# Mutating a minibinder against a ketosteroid isomerase-like protein

The target is a ketosteroid isomerase-like protein from Micromonosporaceae. Its site spans helices, strands and loops, mixing tryptophans, valines and prolines with polar and charged side chains.

Target sequence: MPASTTVPAVTDSRELIERFNAAWLRGDLPALSAALDDDVVYRPNAWDGPAVAVHGRDAVVEVFAGQIGPGEGPDLGDVFASGDRVVCEWQWPPAADGTVLRGLDVYRIRDGRITTKDVYGKITAS

Starting 83-residue binder: MDREEMRRLRDEVLAVAREEHPDADVAIVSPSLRGYDEATGRGRFSAIVQVRRPDGSVSYVRVEVPLERVPDELVAALRRSQH

Predicted complex (target, then binder):
């Protein structure tokens, strides 16, 4: 029984999100899809007007496919977990005007799958 | 990137979506660039559009608008909005 003496798997949710972030950075859509619940809800950051939630694994993966694109991703920072809730900090390199887009992804996890990804972004001066 | 230019692209995407789904409420979910080629500067402004029909059903469709030359500012702005 591997690691059966470990206190309840507090780090399983953290590890899931760390793996999800790694899949994101390499553009691994199948791995991203496998991490999502069938009924996942994705709440992206707003870009022009109210943010619109996306429901369902297939729709969410289609949105991710557009977001990942070739090239760079944001710098992913610390990951904090408390039970089935995980928070990931992130930021982009400064823009040409000196502003920094940074924020938090807040996840809910159930049965080893992401049920919610909720994005809180803000633009700050550098 | 000028806010007016981003609004124009948004409006064009929504106009296409409304024409294809005239009885539905449509909303842009997440814009991106697709098929962007640095060598030629060409690409497509792309968005997933939520389509909410009168019967309450919801679907998600992709709508794209080709651009003859993608401004560098648009590339930067969309990449920054994509997390």
């Amino acid at each position: 029984m591997p690691a059966s003496t470990t206190v309840p798997a507090v780090t399983d949710s953290r590890e899931l999100i760390e793996r999800f972030n790694a899949a994101w950075l390499r553009g691994d859509l199948p791995a991203l899809s496998a991490a999502l619940d069938d009924d996942v809800v994705y709440r992206p950051n707003a870009w022009d007007g109210p943010a619109v939630a996306v429901h369902g694994r297939d729709a969410v993966v289609e949105v991710f496919a557009g977001q990942i694109g070739p090239g760079e991703g944001p710098d992913l920072g610390d990951v904090f977990a408390s039970g089935d809730r995980v928070v990931c900090e992130w930021q982009w390199p400064p823009a040409a005007d000196g502003t920094v887009l940074r924020g938090l992804d807040v996840y809910r996890i159930r049965d080893g799958r992401i049920t919610t990804k909720d994005v809180y972004g803000k633009i700050t001066a550098s | 990137m000028d806010r007016e230019e981003m609004r124009r692209l948004r409006d064009e995407v929504l106009a296409v979506a409304r024409e294809e789904h005239p009885d539905a409420d449509v909303a842009i979910v997440s814009p991106s660039l697709r098929g962007y080629d640095e060598a030629t500067g060409r690409g497509r402004f792309s968005a997933i559009v939520q389509v909410r029909r009168p019967d309450g059903s919801v679907s998600y469709v992709r709508v794209e608008v080709p651009l003859e030359r993608v401004p560098d500012e648009l590339v930067a702005a969309l990449r920054r909005s994509q997390h």

All structures and changes in binding described here are computed predictions, unconfirmed by measurement. Each step mutates the best design so far and is compared with it. Target residues are always identified as such, and all others belong to the binder.

## Y60→D

Y60, on the third strand, rests against target V54 and A59. What happens when it becomes aspartate?

The modelled interaction gets much weaker, with no reliable placement of the binder. A short, charged side chain is probably a poor substitute for a ring covering this nonpolar patch.

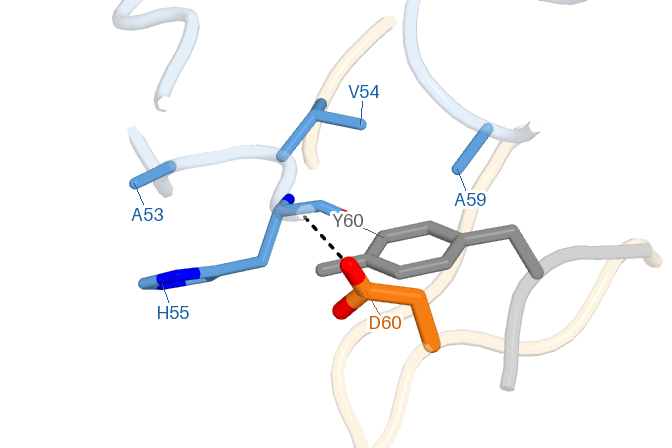
Y60→D near target V54 and A59, with the old side chain gray, the new one orange and target residues blue. In every panel, a dashed line is a polar contact in that particular model; the text goes by what most predictions agree on, which may be fewer bonds.

## Q50→W/Y60→R/R79→Y

Q50 touches target V52 and hydrogen-bonds to the backbone of target A53, Y60 covers target V54 and A59, and R79 grazes target W92. How do tryptophan, arginine and tyrosine fare in their places?

They underperform badly in silico, and no convincing complex emerges. Losing the glutamine's hydrogen bond or the ring at position 60 could be responsible, but the effects cannot be separated.

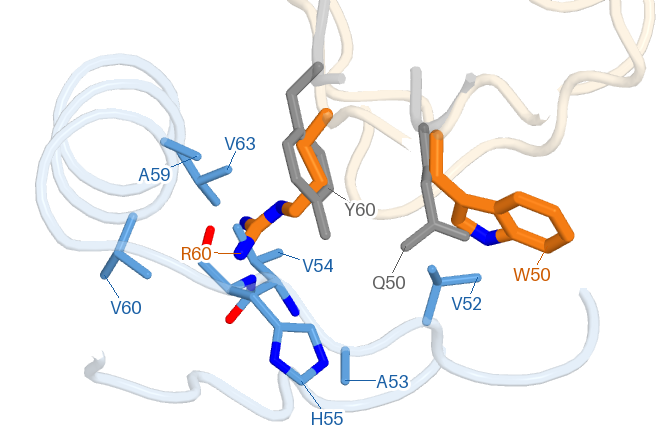
Y60→R and Q50→W overlaid on the earlier pose, near target V52, A53, V54 and A59.

## I48→V

I48, on the second strand, contacts target V63. What does trimming it by one carbon do?

The modelled interaction gets stronger, making this the best design so far. The binder shifts: V48 meets target E62 as well as V63, while H83 leaves target W92. The smaller side chain may let the sheet settle more comfortably against the target helix.

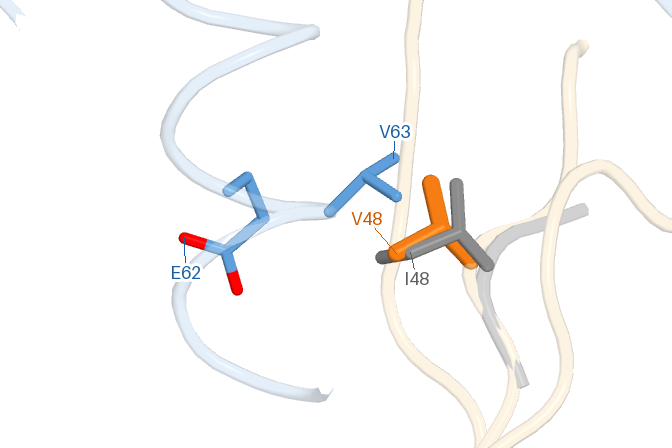
I48→V beside target E62 and V63.

## Q82→A

Q82, in the C-terminal tail, lies against target Q67. Does shortening it to alanine matter?

The modelled interaction is essentially unchanged, and the mutation is not kept. A82 still touches target Q67, suggesting that the amide adds little here.

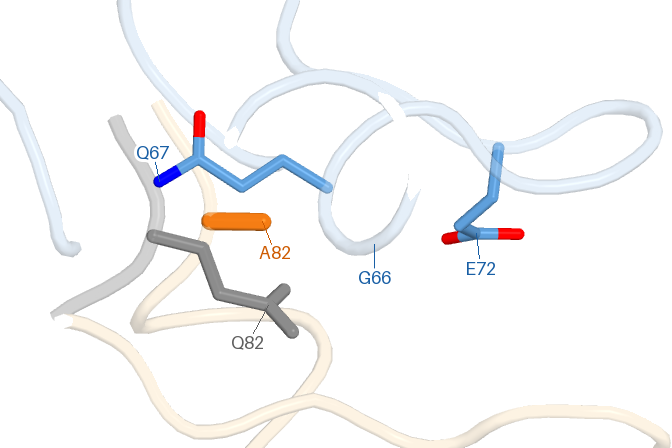
Q82→A near target G66, Q67 and E72.

## A77→L/S81→A/Q82→A

A77, on the second helix, has no stable target contact, while S81 touches target W47 and Q82 touches target Q67. What follows from a leucine in the helix and alanines in the tail?

The variant underperforms heavily in silico and cannot be placed with confidence. Since Q82→A alone is neutral, suspicion falls on the added bulk at 77, the lost hydroxyl at 81, or the combination.

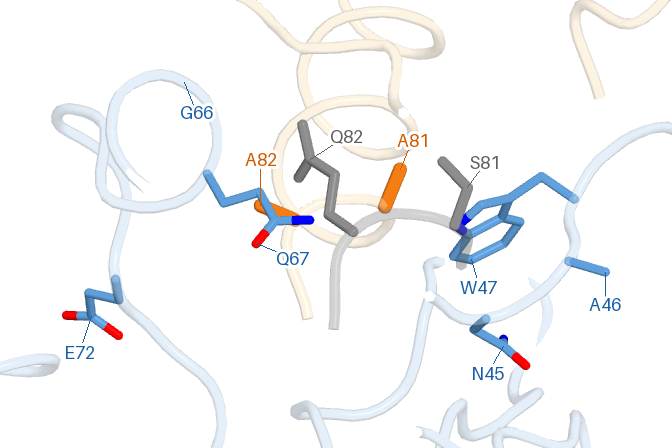
Q82→A and S81→A near target W47 and Q67.

## Q50→F

In the best design so far, Q50 leans on target V52. How does phenylalanine compare?

It leaves the modelled interaction far weaker and the binding geometry uncertain. Although valine is a plausible partner for a ring, this spot may lack room for one, which would also fit the earlier variant containing Q50→W.

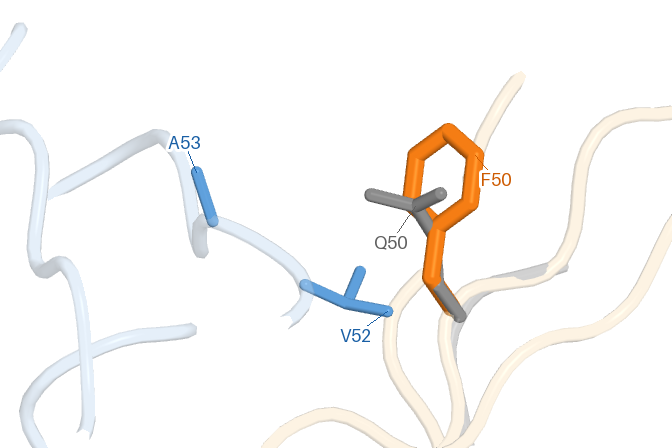
Q50→F overlaid on the earlier pose, beside target V52 and A53.

## S32→G/R42→E/A77→L

S32 sits against target G66, whereas R42 and A77 make no lasting contact. What comes of mutating them together?

The modelled interaction weakens sharply, and no dependable pose is found. Glycine may loosen the first strand, or the charge reversal may disturb the binder. A77→L appears in another poor variant too, but is never tested alone.

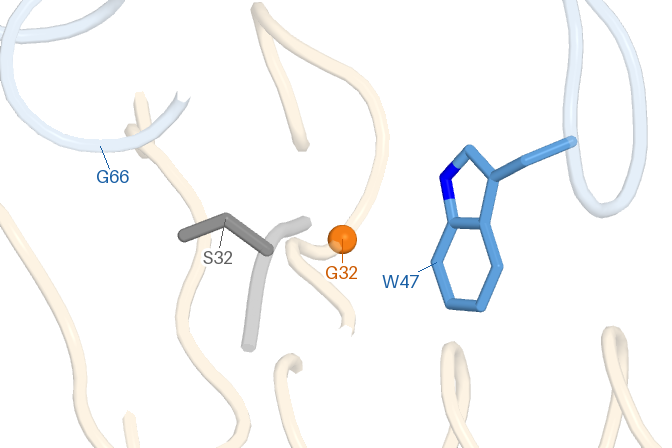
S32→G overlaid on the earlier pose, with target W47 and G66.

## R10→S/V29→F/L33→Y

R10 lies against target W47, V29 nestles against target V52 and V54, and L33 has no regular target partner. What is the effect of shrinking the first and making the others aromatic?

In silico, the design underperforms by a wide margin, with no clear docking position. Phenylalanine could crowd the target valines, and serine could leave the tryptophan uncovered.

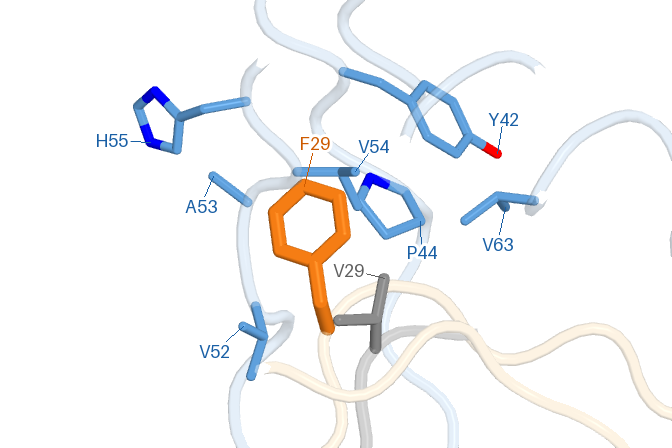
V29→F overlaid on the earlier pose, near target V52, V54 and V63.

## M6→R/R10→G/I28→S

M6, R10 and I28 all gather around target W47. How does the design respond to arginine, glycine and serine there?

Its modelled interaction becomes much weaker, and the complex is poorly defined. The mutations probably dismantle the nonpolar surroundings of the indole ring, and glycine may also destabilize the first helix.

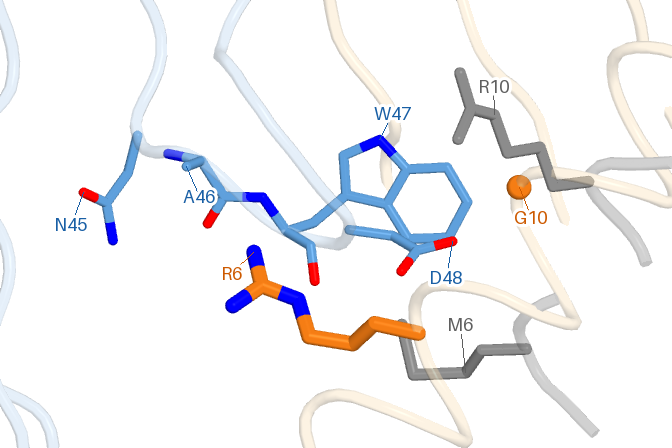
M6→R and R10→G overlaid on the earlier pose, near target W47 and D48.

## R10→H

What if only R10, which flanks target W47, changes, this time to histidine?

The variant greatly underperforms in silico and yields no trustworthy pose. Arginine's long, positively charged side chain can lie along an indole ring, here next to acidic target D48. Histidine, like serine and glycine before it, probably lacks the reach and charge for that role.

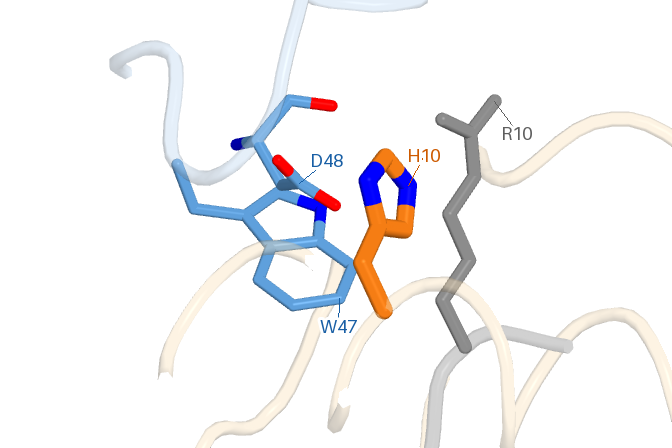
R10→H overlaid on the earlier pose, beside target W47 and D48.

## R62→V

The binder's R62, on the third strand, forms a salt bridge with target E62 and hydrogen-bonds to its backbone. What does valine do in its place?

The modelled interaction gets weaker. V62 only brushes target G66, and the binder shifts. New contacts, including V48 with target G66 and Y60 with target E62, apparently cannot offset losing the arginine's bonds, V29's contact with target V54 and Y60's hydrogen bond to the backbone of target H55.

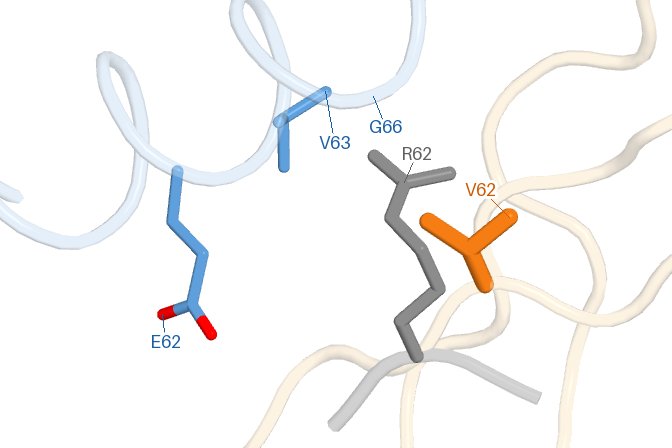
R62→V near target E62, V63 and G66.

## M6→L/Q82→A/H83→P

M6 touches target W47, and Q82 touches target Q67. H83 sits among target W24, P74 and W90 and hydrogen-bonds to target D105. How do leucine, alanine and proline perform here?

The modelled interaction gets much stronger, and these mutations join I48→V in the best design so far. L6 has no persistent contact, while A82 moves to target N45 and W90. P83 keeps the histidine's nonpolar partners, adds target L76 and hydrogen-bonds through its backbone to target K117. Elsewhere, Y60 and R80 gain hydrogen bonds to the backbones of target A53 and P93, respectively.

A compact, more rigid tail may fit this hydrophobic pocket better, although no single mutation can be credited.

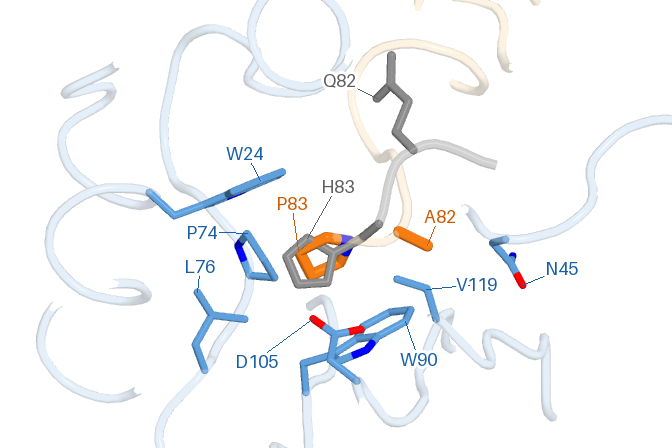
H83→P and Q82→A among target W24, N45, P74, L76 and W90.

## S81→A

S81 now touches target Q67 and hydrogen-bonds to its backbone, while its own backbone bonds to target W92. What happens without its hydroxyl?

The design underperforms severely in silico. The binder adopts a different pose in which A81 has no steady partner. The hydroxyl likely helps hold the tail in position.

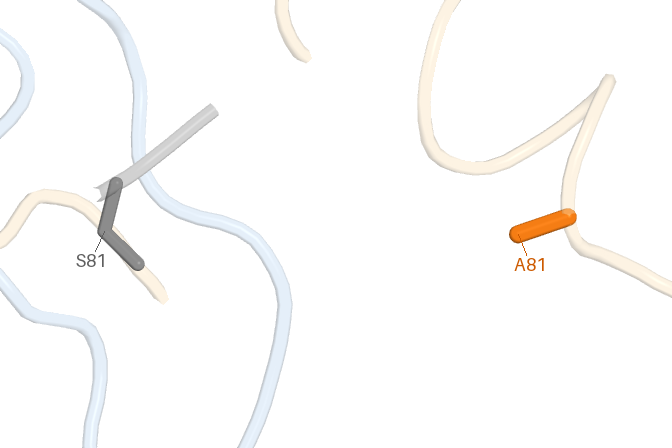
S81→A with the old binder overlaid on the new pose and no target residue close enough to draw.

## P31→I/Y60→N/R80→V

P31 contacts target W47. Y60 covers target V54 and A59 and bonds to the target backbone at A53 and H55, while R80 lies along target W92 and A95 and bonds to the backbone of target P93. Where does replacing all three lead?

It leads to a far weaker modelled interaction, in a different pose. I31 still meets target W47, N60 turns to target E62 and V63, and V80 loses steady contact. The shorter side chains at 60 and 80 probably cannot reach the old partners, though neither change is isolated here.

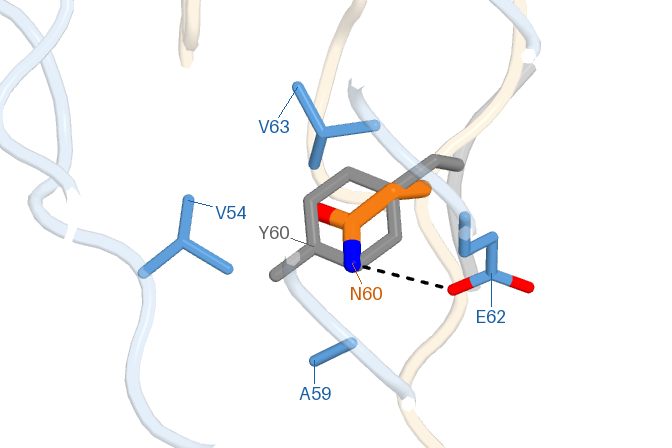
Y60→N with the old binder overlaid on the new pose, near target V54, A59, E62 and V63.

## R7→I/E73→S/P83→H

The helical residues R7 and E73 have no consistent target contact, and P83 occupies the pocket of target W24, P74, L76 and W90. What if histidine returns alongside the helix mutations?

The modelled interaction gets much weaker. H83 retains the pocket contacts and bonds to target D105, and R3 gains a salt bridge with target D48, but S81 lets go of target Q67. The contacts do not fully explain so large a drop. Proline may help position the tail, or the helix mutations may affect the fold.

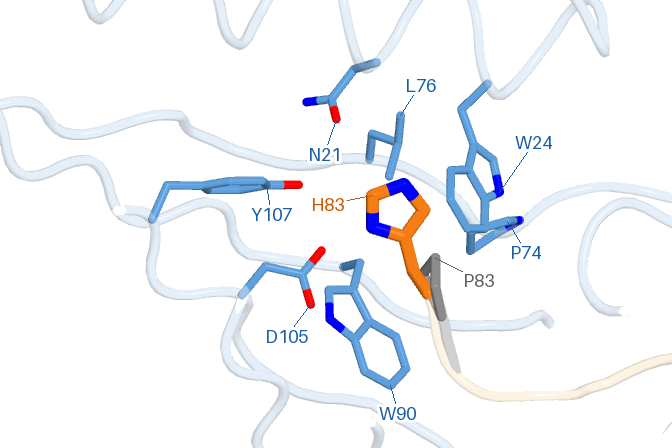
P83→H among target W24, P74, L76, W90 and D105.

## R80→T

R80 rests on target W92 and A95 and bonds to the backbone of target P93. How does threonine fare?

It underperforms in silico. T80 keeps only the contact with target W92, and S81 again loses target Q67. As with valine at this position, a short side chain seems unable to span the target loop.

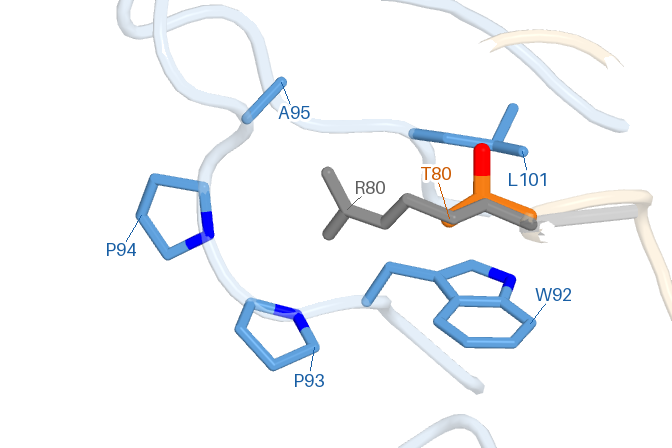
R80→T near target W92, P93 and A95.

## R62→V with M6→L/Q82→A/H83→P in place

R62 still touches target E62, with its salt bridge and backbone hydrogen bond. What does valine do now that the tail has changed?

The modelled interaction is much weaker, and the binder has no well-defined position. Both tests of this mutation suggest that pairing with target E62 helps anchor the sheet.

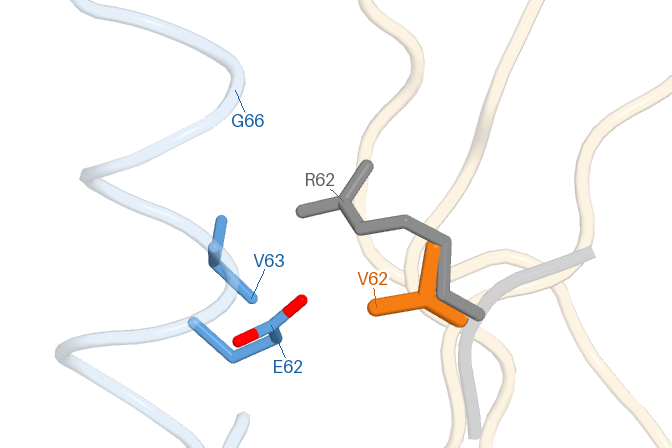
R62→V overlaid on the earlier pose, near target E62, V63 and G66.

## The resulting design and what the target wants

The best design overall carries M6→L/I48→V/Q82→A/H83→P. It far outperforms the starting design in silico, and its interface is predicted with confidence.

Final sequence: MDREELRRLRDEVLAVAREEHPDADVAIVSPSLRGYDEATGRGRFSAVVQVRRPDGSVSYVRVEVPLERVPDELVAALRRSAP

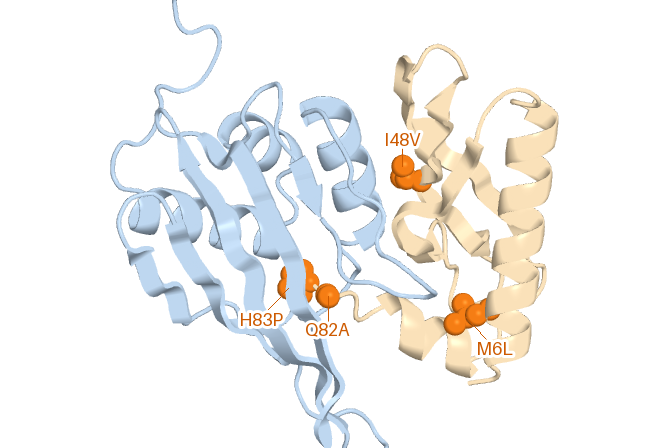
The whole final complex, with the target pale blue, the binder pale orange and side chains that differ from the start as orange spheres.

On the binder's sheet, the predictions favor compact nonpolar side chains, V29 and V48, against the patch formed by target V52, V54 and V63. Beside them, Q50 and Y60 combine packing with hydrogen bonds to the target backbone. Long, positive side chains suit the acidic spots: R34 and R62 pair with target E62, and R10 pairs with target D48 while joining I28 and P31 around target W47.

In the tail, the predictions favor arginine at 80 along the target loop and serine at 81 to bond with target Q67. Alanine at 82 and proline at 83 sit by target W90, with the proline reaching target W24, P74 and L76, although their support comes from combined mutations.

The models argue against shortening the arginines at 10, 62 or 80, removing the hydroxyl at 81, placing a large ring at 50, or exchanging Y60 for a charged or small polar residue.